Designing an antibody Fv against oxoglutarate dehydrogenase inhibitor

A surface that mixes hydrophobic, polar and charged groups poses a problem for a binder, which must cover the hydrocarbon without stranding polar atoms away from water. The site studied here, on the oxoglutarate dehydrogenase inhibitor of Actinomycetota, was such a surface, with valines and leucines near threonines, acids and bases. The structures and binding effects described below, however plausible, were all computed rather than measured.

Target sequence: MSENSGNSGSLDPQVETTSVFRADLLKEMESSAGSDASATSADNLPAGAGLLVVKRGPNAGARFLLDQETTSAGRHPESDIFLDDVTVSRRHAEFRRTEDGGYEVVDVGSLNGTYVNREPRNSQVLTTGDEIQIGKFRLVFLASPNN

Starting Fv: VH: DVQLQESGPSLVKPSQTLSLTCSVTGDSVSEDSWSWIRKFPGNRLEYMGYVTLLGIKLYNPSLKSRISITRDTSKNQYYLDLNSVTTEDTATYYCANLAGTYWGQGTLVTVSA VL: DIVLTQSPATLSVTPGNSVSLSCRASQSVGRQLHWYQQKSHESPRLLIKAASSLQSGIPSRFSGSGSGTDFTLSINSVETEDFGMYFCQQSQGFDRTFGGGTKLEIK

The two are predicted to dock like this:
């Protein structure tokens, strides 16, 4: 089951492009409000997908679906996850699928580094609940439970 | 710096509900994911369950009918309730963030008549 | 659920020697396997995340390897502060589980 949540009308262009197909998933996640379980809708994610939730920084509350082999993050307008802040390098990090169906974050030469749970990493295999910091943005990773 | 502190009773009678509080300072309960873990006599650890920042709750199947984990963002606390305890629930109880990078000191709870 | 089997249950070592601790999963956990140390009267401490990622503040004599079902924690040149319990923990399943632990003690 796929699980996506987001604020209506506040998604960046890359999430919106991805979510033409995924827009129904985001709406289902939001429309199941009313309980802790409904707020959490991560168990609605397709197998092999992941979700990033912005908890702090510009665009707090935004959600990004990870369902591609590689998803770029950066300040460059063509980034899949567009993080528009001077603390973010143009090409900052990538979220890459692993051989076992999960995700890892890989820093691709950023100026300020990429942090996982407050530790600087060149790369890190992600686990549900991990916090990733890219510039001023703090994101939380949630893995699809359907792997 | 993030700090976690467990509080609650050290002695609970069988069939009662064990209720523990984890008080969090240095971070907001709403901005992280939180778990309860316990250590039995004999040094066996058991992951009891967790709640994510989005409110996703996942409980150990062996405890599913008896466990509840909840949060109160206004008090910056999260809670463990374990119903219908027996002497086999005697353990040291820990709160921790889901990433496992911050832990409370642990609190020993004894279940006996 | 996923069972993690740690061996040996107890490992006696003279400081300065190197050791390896084993953790085997009943089914593949990919790289979702973490190592914790717990000394007497202390809370668990995360040593290794995701099979091989050494945590900040953990000495470089600790290292982890493996994927799938077989995992190893290695300690090169054991020091006296290393004695205690070591647990593996998986996060691949919906419910997380711990191994039974290996006690590392002075020979």
């Amino acid at each position: 089951m796929s699980e996506n949540s987001g604020n209506s009308g506040s998604l960046d262009p890359q999430v919106e492009t991805t979510s033409v197909f995924r827009a129904d998933l985001l709406k289902e996640m939001e429309s199941s409000a009313g309980s802790d379980a409904s707020a959490t809708s991560a168990d609605n994610l397709p197998a092999g997908a992941g979700l990033l939730v912005v908890k702090r920084g510009p665009n707090a509350g935004a959600r990004f679906l990870l369902d591609q082999e590689t998803t770029s993050a950066g300040r460059h307008p063509e980034s899949d996850i567009f993080l528009d802040d001077v603390t973010v390098s143009r090409r900052h990090a990538e979220f890459r699928r692993t051989e076992d169906g999960g995700y890892e974050v890989v820093d691709v030469g950023s100026l300020n580094g990429t942090y996982v749970n407050r530790e600087p990493r060149n790369s890190q295999v992600l686990t549900t609940g991990d916090e990733i910091q890219i510039g001023k943005f703090r994101l939380v990773f949630l893995a699809s439970p359907n792997n | 710096d993030v700090q976690l502190q467990e509080s609650g009773p050290s002695l609970v009678k069988p069939s009662q509900t064990l209720s523990l509080t984890c008080s969090v300072t240095g971070d907001s309960v709403s901005e992280d994911s939180w778990s309860w873990i316990r250590k039995f006599p004999g040094n066996r650890l058991e992951y009891m369950g967790y709640v994510t920042l989005l409110g996703i709750k996942l409980y150990n199947p062996s405890l599913k009918s008896r466990i509840s984990i909840t949060r109160d963002t206004s008090k910056n606390q999260y809670y463990l309730d374990l119903n219908s305890v027996t002497t086999e629930d005697t353990a040291t109880y820990y709160c921790a963030n889901l990433a496992g990078t911050y832990w409370g000191q642990g609190t020993l709870v004894t279940v006996s008549a | 659920d996923i069972v993690l089997t740690q061996s040996p249950a107890t490992l006696s070592v003279t400081p300065g020697n190197s050791v390896s601790l084993s953790c085997r999963a009943s089914q593949s956990v990919g790289r979702q396997l973490h190592w914790y140390q717990q000394k007497s009267h202390e809370s668990p401490r995360l040593l290794i995340k995701a099979a091989s990622s050494l945590q900040s503040g953990i000495p470089s004599r600790f290292s982890g390897s493996g994927s799938g079902t077989d995992f190893t924690l290695s300690i090169n040149s054991v020091e006296t502060e290393d004695f205690g319990m070591y647990f593996c923990q998986q996060s691949q399943g919906f419910d997380r589980t711990f191994g039974g632990g290996t006690k590392l003690e002075i020979k």

Binder residues are marked HC (heavy chain) or LC (light chain), and unmarked residues belong to the target. Numbering runs sequentially along each chain rather than by an antibody scheme.

In the starting model, CDR-H2 covered the strand residues V53, V140 and L142, while acids in CDR-H1 paired with R56. The light chain lay along the stretch from Q124 to D130. Each mutant was built from, and compared with, the best design so far, called the working design.

The first mutant, HC D32N/S33A, was a predicted setback, and the starting Fv remained the working design. In CDR-H1, HC D32 had only grazed K55 and G129, and HC S33 had grazed G129. The mutant could not be placed reliably on the target, so its contacts were unknown. Losing a negative charge near K55 or a hydroxyl that supported the loop might have been responsible, but the two were not tested separately.

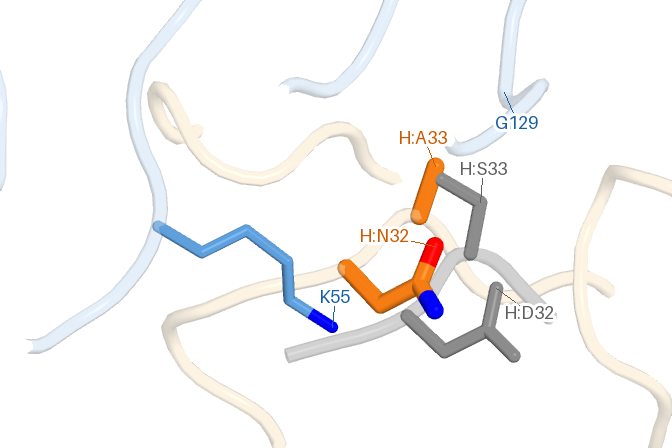
HC D32N/S33A near target K55 and G129, with old side chains gray, new ones orange and target residues blue, as in the other close-ups. Each close-up shows one of several predicted models, with close polar atoms joined by dashes; only those that persist from model to model count as bonds in the text.

According to the model, HC E31D probably left affinity unaltered, and it was not adopted. This CDR-H1 glutamate lay against K55, made a backbone hydrogen bond to it and formed a salt bridge with R56. Aspartate kept all three interactions, while elsewhere HC I56 exchanged contact with A42 for M29. The long, flexible arginine could apparently meet an acid that was one methylene shorter.

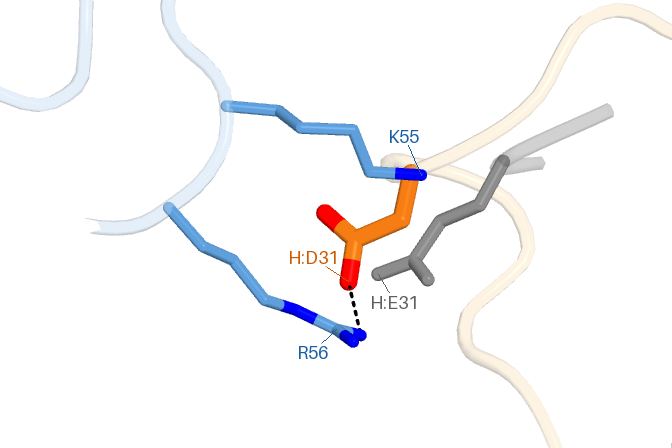
HC E31D beside target K55 and R56.

HC K57T was predicted to be a poorer binder than the working design and was set aside. The CDR-H2 lysine had made only glancing contact with D36, and the threonine mutant gave no dependable model of the complex. A weak attraction to the acid may have been lost, but so marginal a contact did not explain the result.

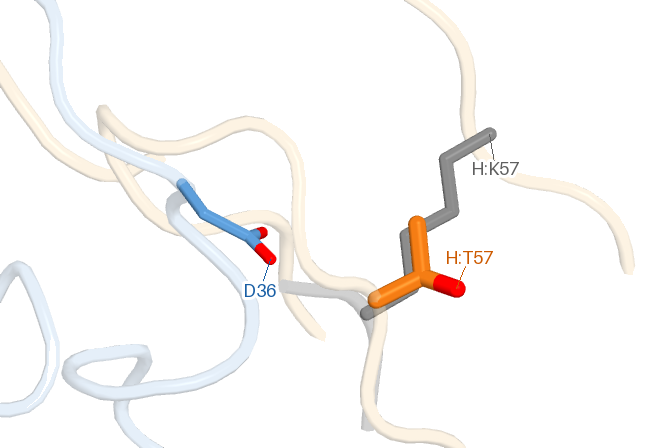
HC K57T with target D36.

With HC L53V/LC R96K, predicted binding fell sharply, and the pair was rejected. HC L53 in CDR-H2 had rested on K55, V140 and L142, and LC R96 in CDR-L3 had hydrogen-bonded to the backbone of T128. The mutant's binding geometry was unresolved. Both substitutions look conservative, yet valine has less reach than leucine, and lysine offers fewer hydrogen-bond donors than arginine. Either difference could have mattered.

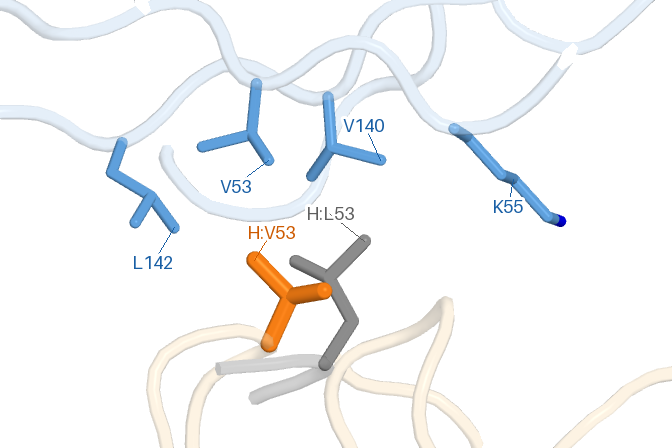
HC L53V with target V53, K55, V140 and L142.

The lesson of HC A99G/LC A50P was that binding was expected to deteriorate greatly, so the working design stood. HC A99 in CDR-H3 had skimmed N117 and D130, and LC A50 in CDR-L2 had sat against V125. No trustworthy arrangement emerged for the mutant. Glycine loosens a backbone, whereas proline constrains it and removes an amide hydrogen, so either could have disturbed a loop facing the target.

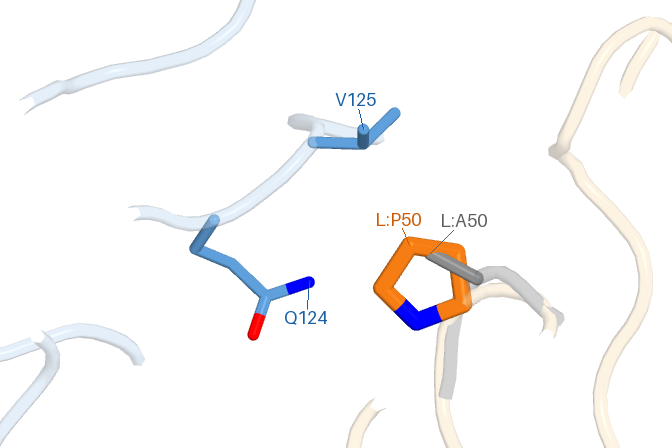
LC A50P near target Q124 and V125, with the mutant laid onto the earlier design's pose.

LC R96W amounted to a predicted improvement and became the working design. The arginine's hydrogen bond to the T128 backbone disappeared, and the tryptophan instead lay against T127 and T128. Threonine carries a methyl group as well as a hydroxyl, so this loop offered some nonpolar surface to an indole ring. Covering it was presumably worth more than one hydrogen bond from a charged group that is costly to remove from water.

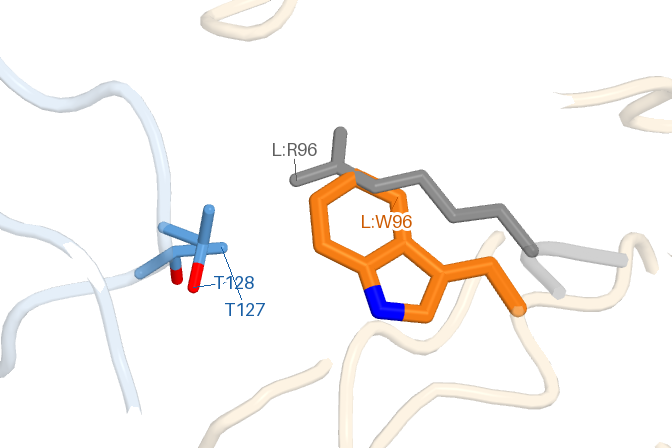
LC R96W against target T127 and T128.

In the model, HC T101G/LC S91Y probably lowered affinity by a large margin, and it was discarded. HC T101 in CDR-H3 had been at the fringe of N117, and LC S91 in CDR-L3 at the fringe of T127. The mutant's position on the target was too uncertain to interpret. Tyrosine may have crowded the space near T127, or glycine may have made CDR-H3 too flexible.

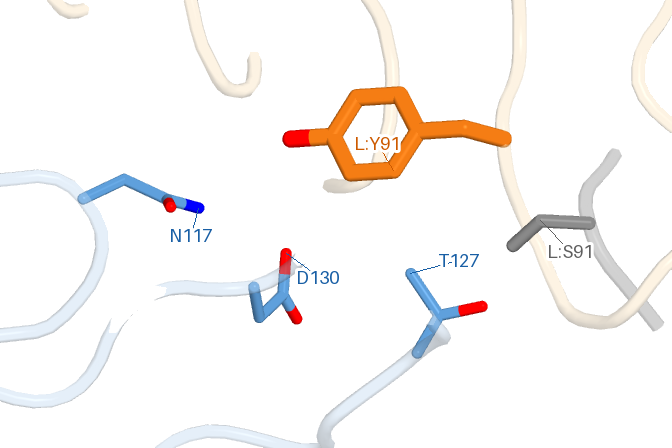
LC S91Y with target N117, T127 and D130.

HC L98Q was predicted to bind less well than the working design, which was retained. The CDR-H3 leucine lay against T128 and G129, and glutamine touched the same two residues. The difference therefore seemed to lie in chemistry: a polar amide had replaced hydrocarbon without gaining a hydrogen bond to the target to repay its loss of water.

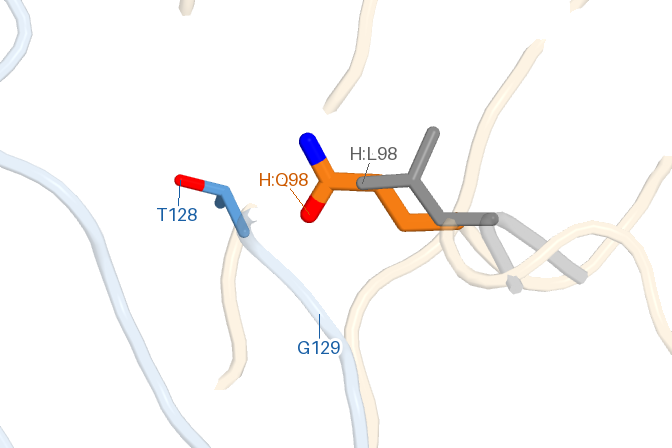
HC L98Q against target T128 and G129.

On introducing LC G30S, computed binding stayed about where it was, and glycine was kept. This CDR-L1 position had scarcely reached D100, whereas serine contacted it and made a hydrogen bond. However, the neighboring LC R31 lost its backbone hydrogen bond to the same residue, so one bond appeared simply to replace another. A new contact between HC K57 and S38 brought no evident net benefit.

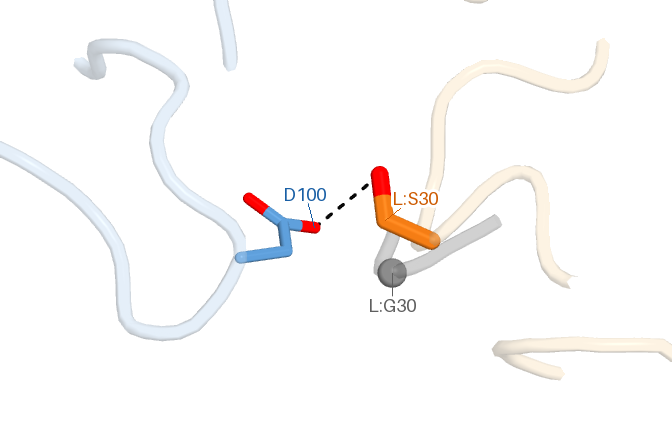
LC G30S beside target D100.

The conclusion for HC L98R/LC L54P was a steep predicted decline in binding, and neither mutation was carried forward. HC L98 had covered T128 and G129, while LC L54 in CDR-L2 had made a backbone hydrogen bond to R121. The mutant could not be modelled convincingly in the site. Arginine, like glutamine before it, may have been too polar for the leucine's place, but proline could equally have distorted the backbone that met R121.

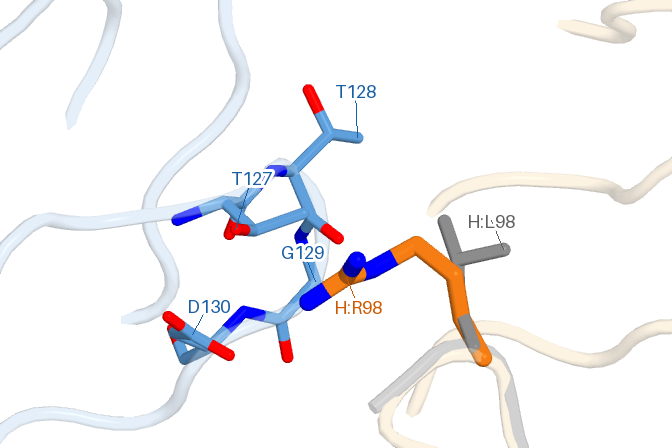
HC L98R near target T127, T128, G129 and D130, with the mutant laid onto the earlier design's pose.

Taken together, HC K57T/LC F94K gave a predicted improvement, and both mutations joined LC R96W in the working design. Neither lysine nor threonine at HC 57 had a stable contact with the target. In CDR-L3, LC K94 lay against P145 as the phenylalanine had, plausibly using its methylene groups. Meanwhile, LC Q32 lost its hydrogen bond to T127, and LC W96 lost contact with that residue.

These contacts did not account for the gain. HC K57T alone had been unfavorable in the starting Fv, but the background had since changed and LC F94K was never tested alone, so the credit belonged to the pair.

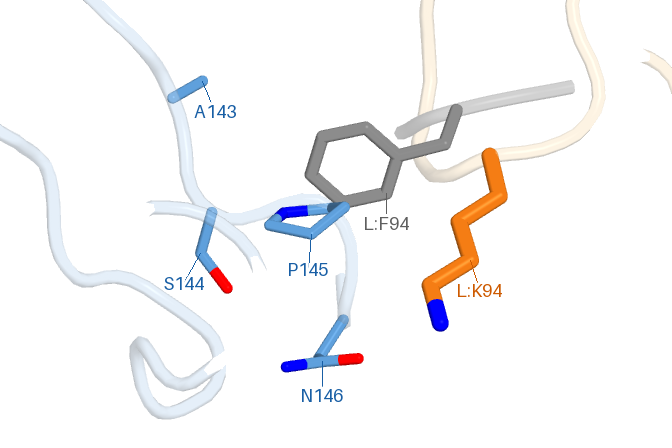
LC F94K with target A143, S144, P145 and N146.

Modelled again in this new background, HC E31D probably did not change affinity, and glutamate stayed. Aspartate preserved the backbone hydrogen bond to K55 and the salt bridge with R56, and added close contact with both. Elsewhere, a hydrogen bond to T127 passed from LC K49 to LC Q32. As before, the two acids seemed interchangeable.

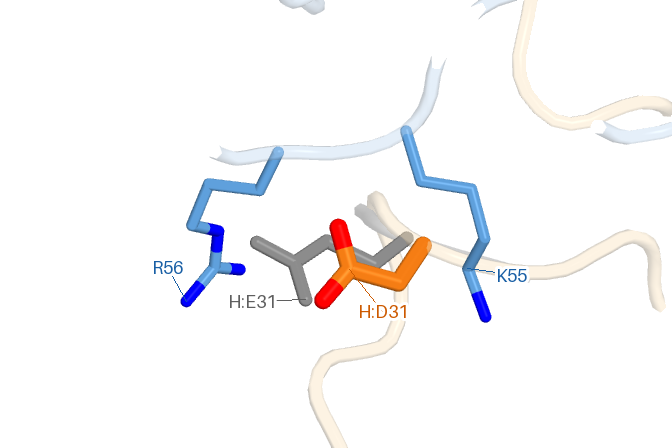
HC E31D in the new background, with target K55 and R56.

HC E31D/I56L was expected to be on a par with the working design and did not replace it. HC D31 kept the backbone hydrogen bond to K55 and lay against that residue, but this time made no salt bridge with R56. In CDR-H2, HC I56 had touched S41, whereas leucine touched A42 and D43. The T127 hydrogen bond again moved from LC K49 to LC Q32. The even outcome suggested that neither the salt bridge nor the exact shape at HC 56 was decisive, although opposing effects could have cancelled.

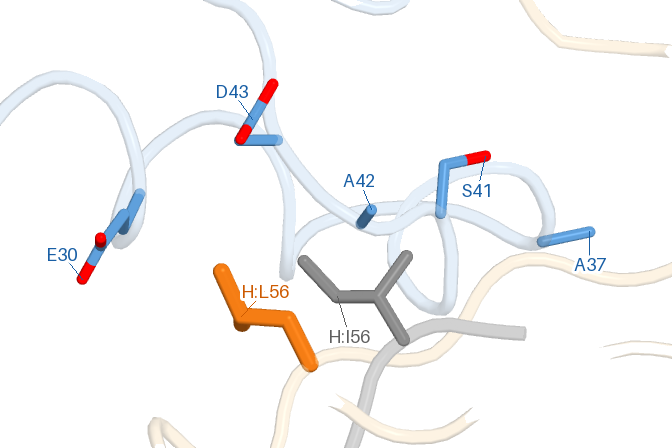
HC I56L with target E30, A37, S41, A42 and D43.

With HC Y102F/LC G93I, predicted binding went down, and the mutant was dropped. HC Y102 in CDR-H3, hydrogen-bonded to R118 in the starting model, by now only brushed it, and LC G93 in CDR-L3 brushed P145. Neither replacement made a lasting contact, and LC K94 lost its contact with P145. The T127 hydrogen bond shifted as before. A branched residue in place of glycine may have reshaped CDR-L3, but the missing tyrosine hydroxyl could also have contributed.

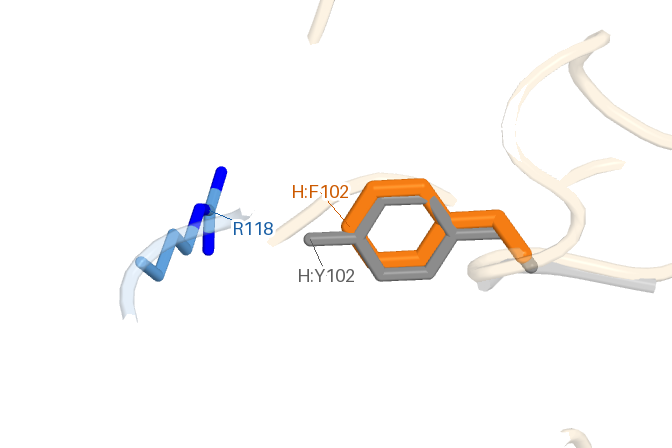
HC Y102F near target R118.

The finding for HC S28L was that modelled binding held steady, leaving the working design unchanged. Neither serine nor leucine at this CDR-H1 position engaged the target consistently. The added hydrocarbon presumably had nothing to cover.

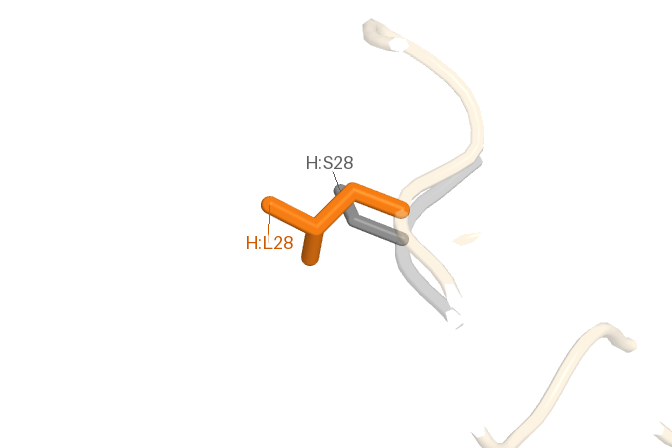
HC S28L, with no target residue close enough to be drawn.

The best design overall carried HC K57T and LC F94K/R96W. It was predicted to bind far better than the starting Fv, although its interface was modelled with only moderate confidence.

Final Fv: VH: DVQLQESGPSLVKPSQTLSLTCSVTGDSVSEDSWSWIRKFPGNRLEYMGYVTLLGITLYNPSLKSRISITRDTSKNQYYLDLNSVTTEDTATYYCANLAGTYWGQGTLVTVSA VL: DIVLTQSPATLSVTPGNSVSLSCRASQSVGRQLHWYQQKSHESPRLLIKAASSLQSGIPSRFSGSGSGTDFTLSINSVETEDFGMYFCQQSQGKDWTFGGGTKLEIK

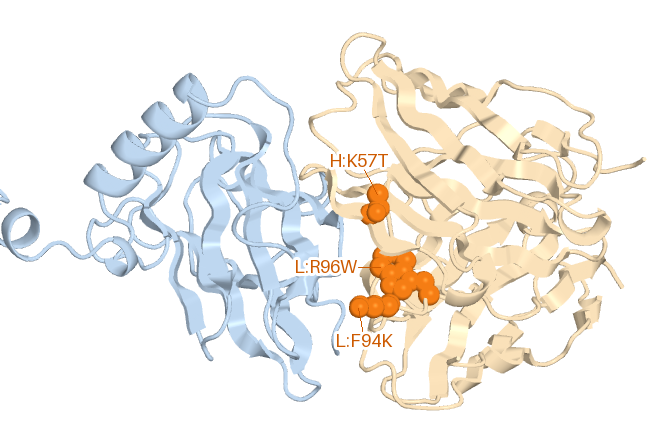
The final complex, with the target pale blue, the binder pale orange and side chains that differ from the start as orange spheres.

For this target, the predictions favored nonpolar cover of the loop around T128, with tryptophan at LC 96 and leucine at HC 98. These two preferences had the firmest support, since each came from a single mutation. The best model also placed HC T52, L53 and L54 over the patch formed by V53, V140 and L142, and LC A50 against V125. Around these lay polar contacts: an acid of either length at HC 31 near K55 and R56, LC K49 with T127 and D130, LC R31 with D100, LC Q32 with L126, and CDR-L2 with E119, R121 and Q124. Lysine at LC 94, beside P145, was favored together with threonine at HC 57.

The predictions argued against a polar side chain at HC 98. Less firmly, because the evidence came from paired mutations, they discouraged shortening HC L53, putting proline in CDR-L2 or glycine in CDR-H3, and enlarging LC S91 or LC G93. They offered no reward for trading one hydrogen bond for another, or for adding hydrocarbon beyond the target's reach.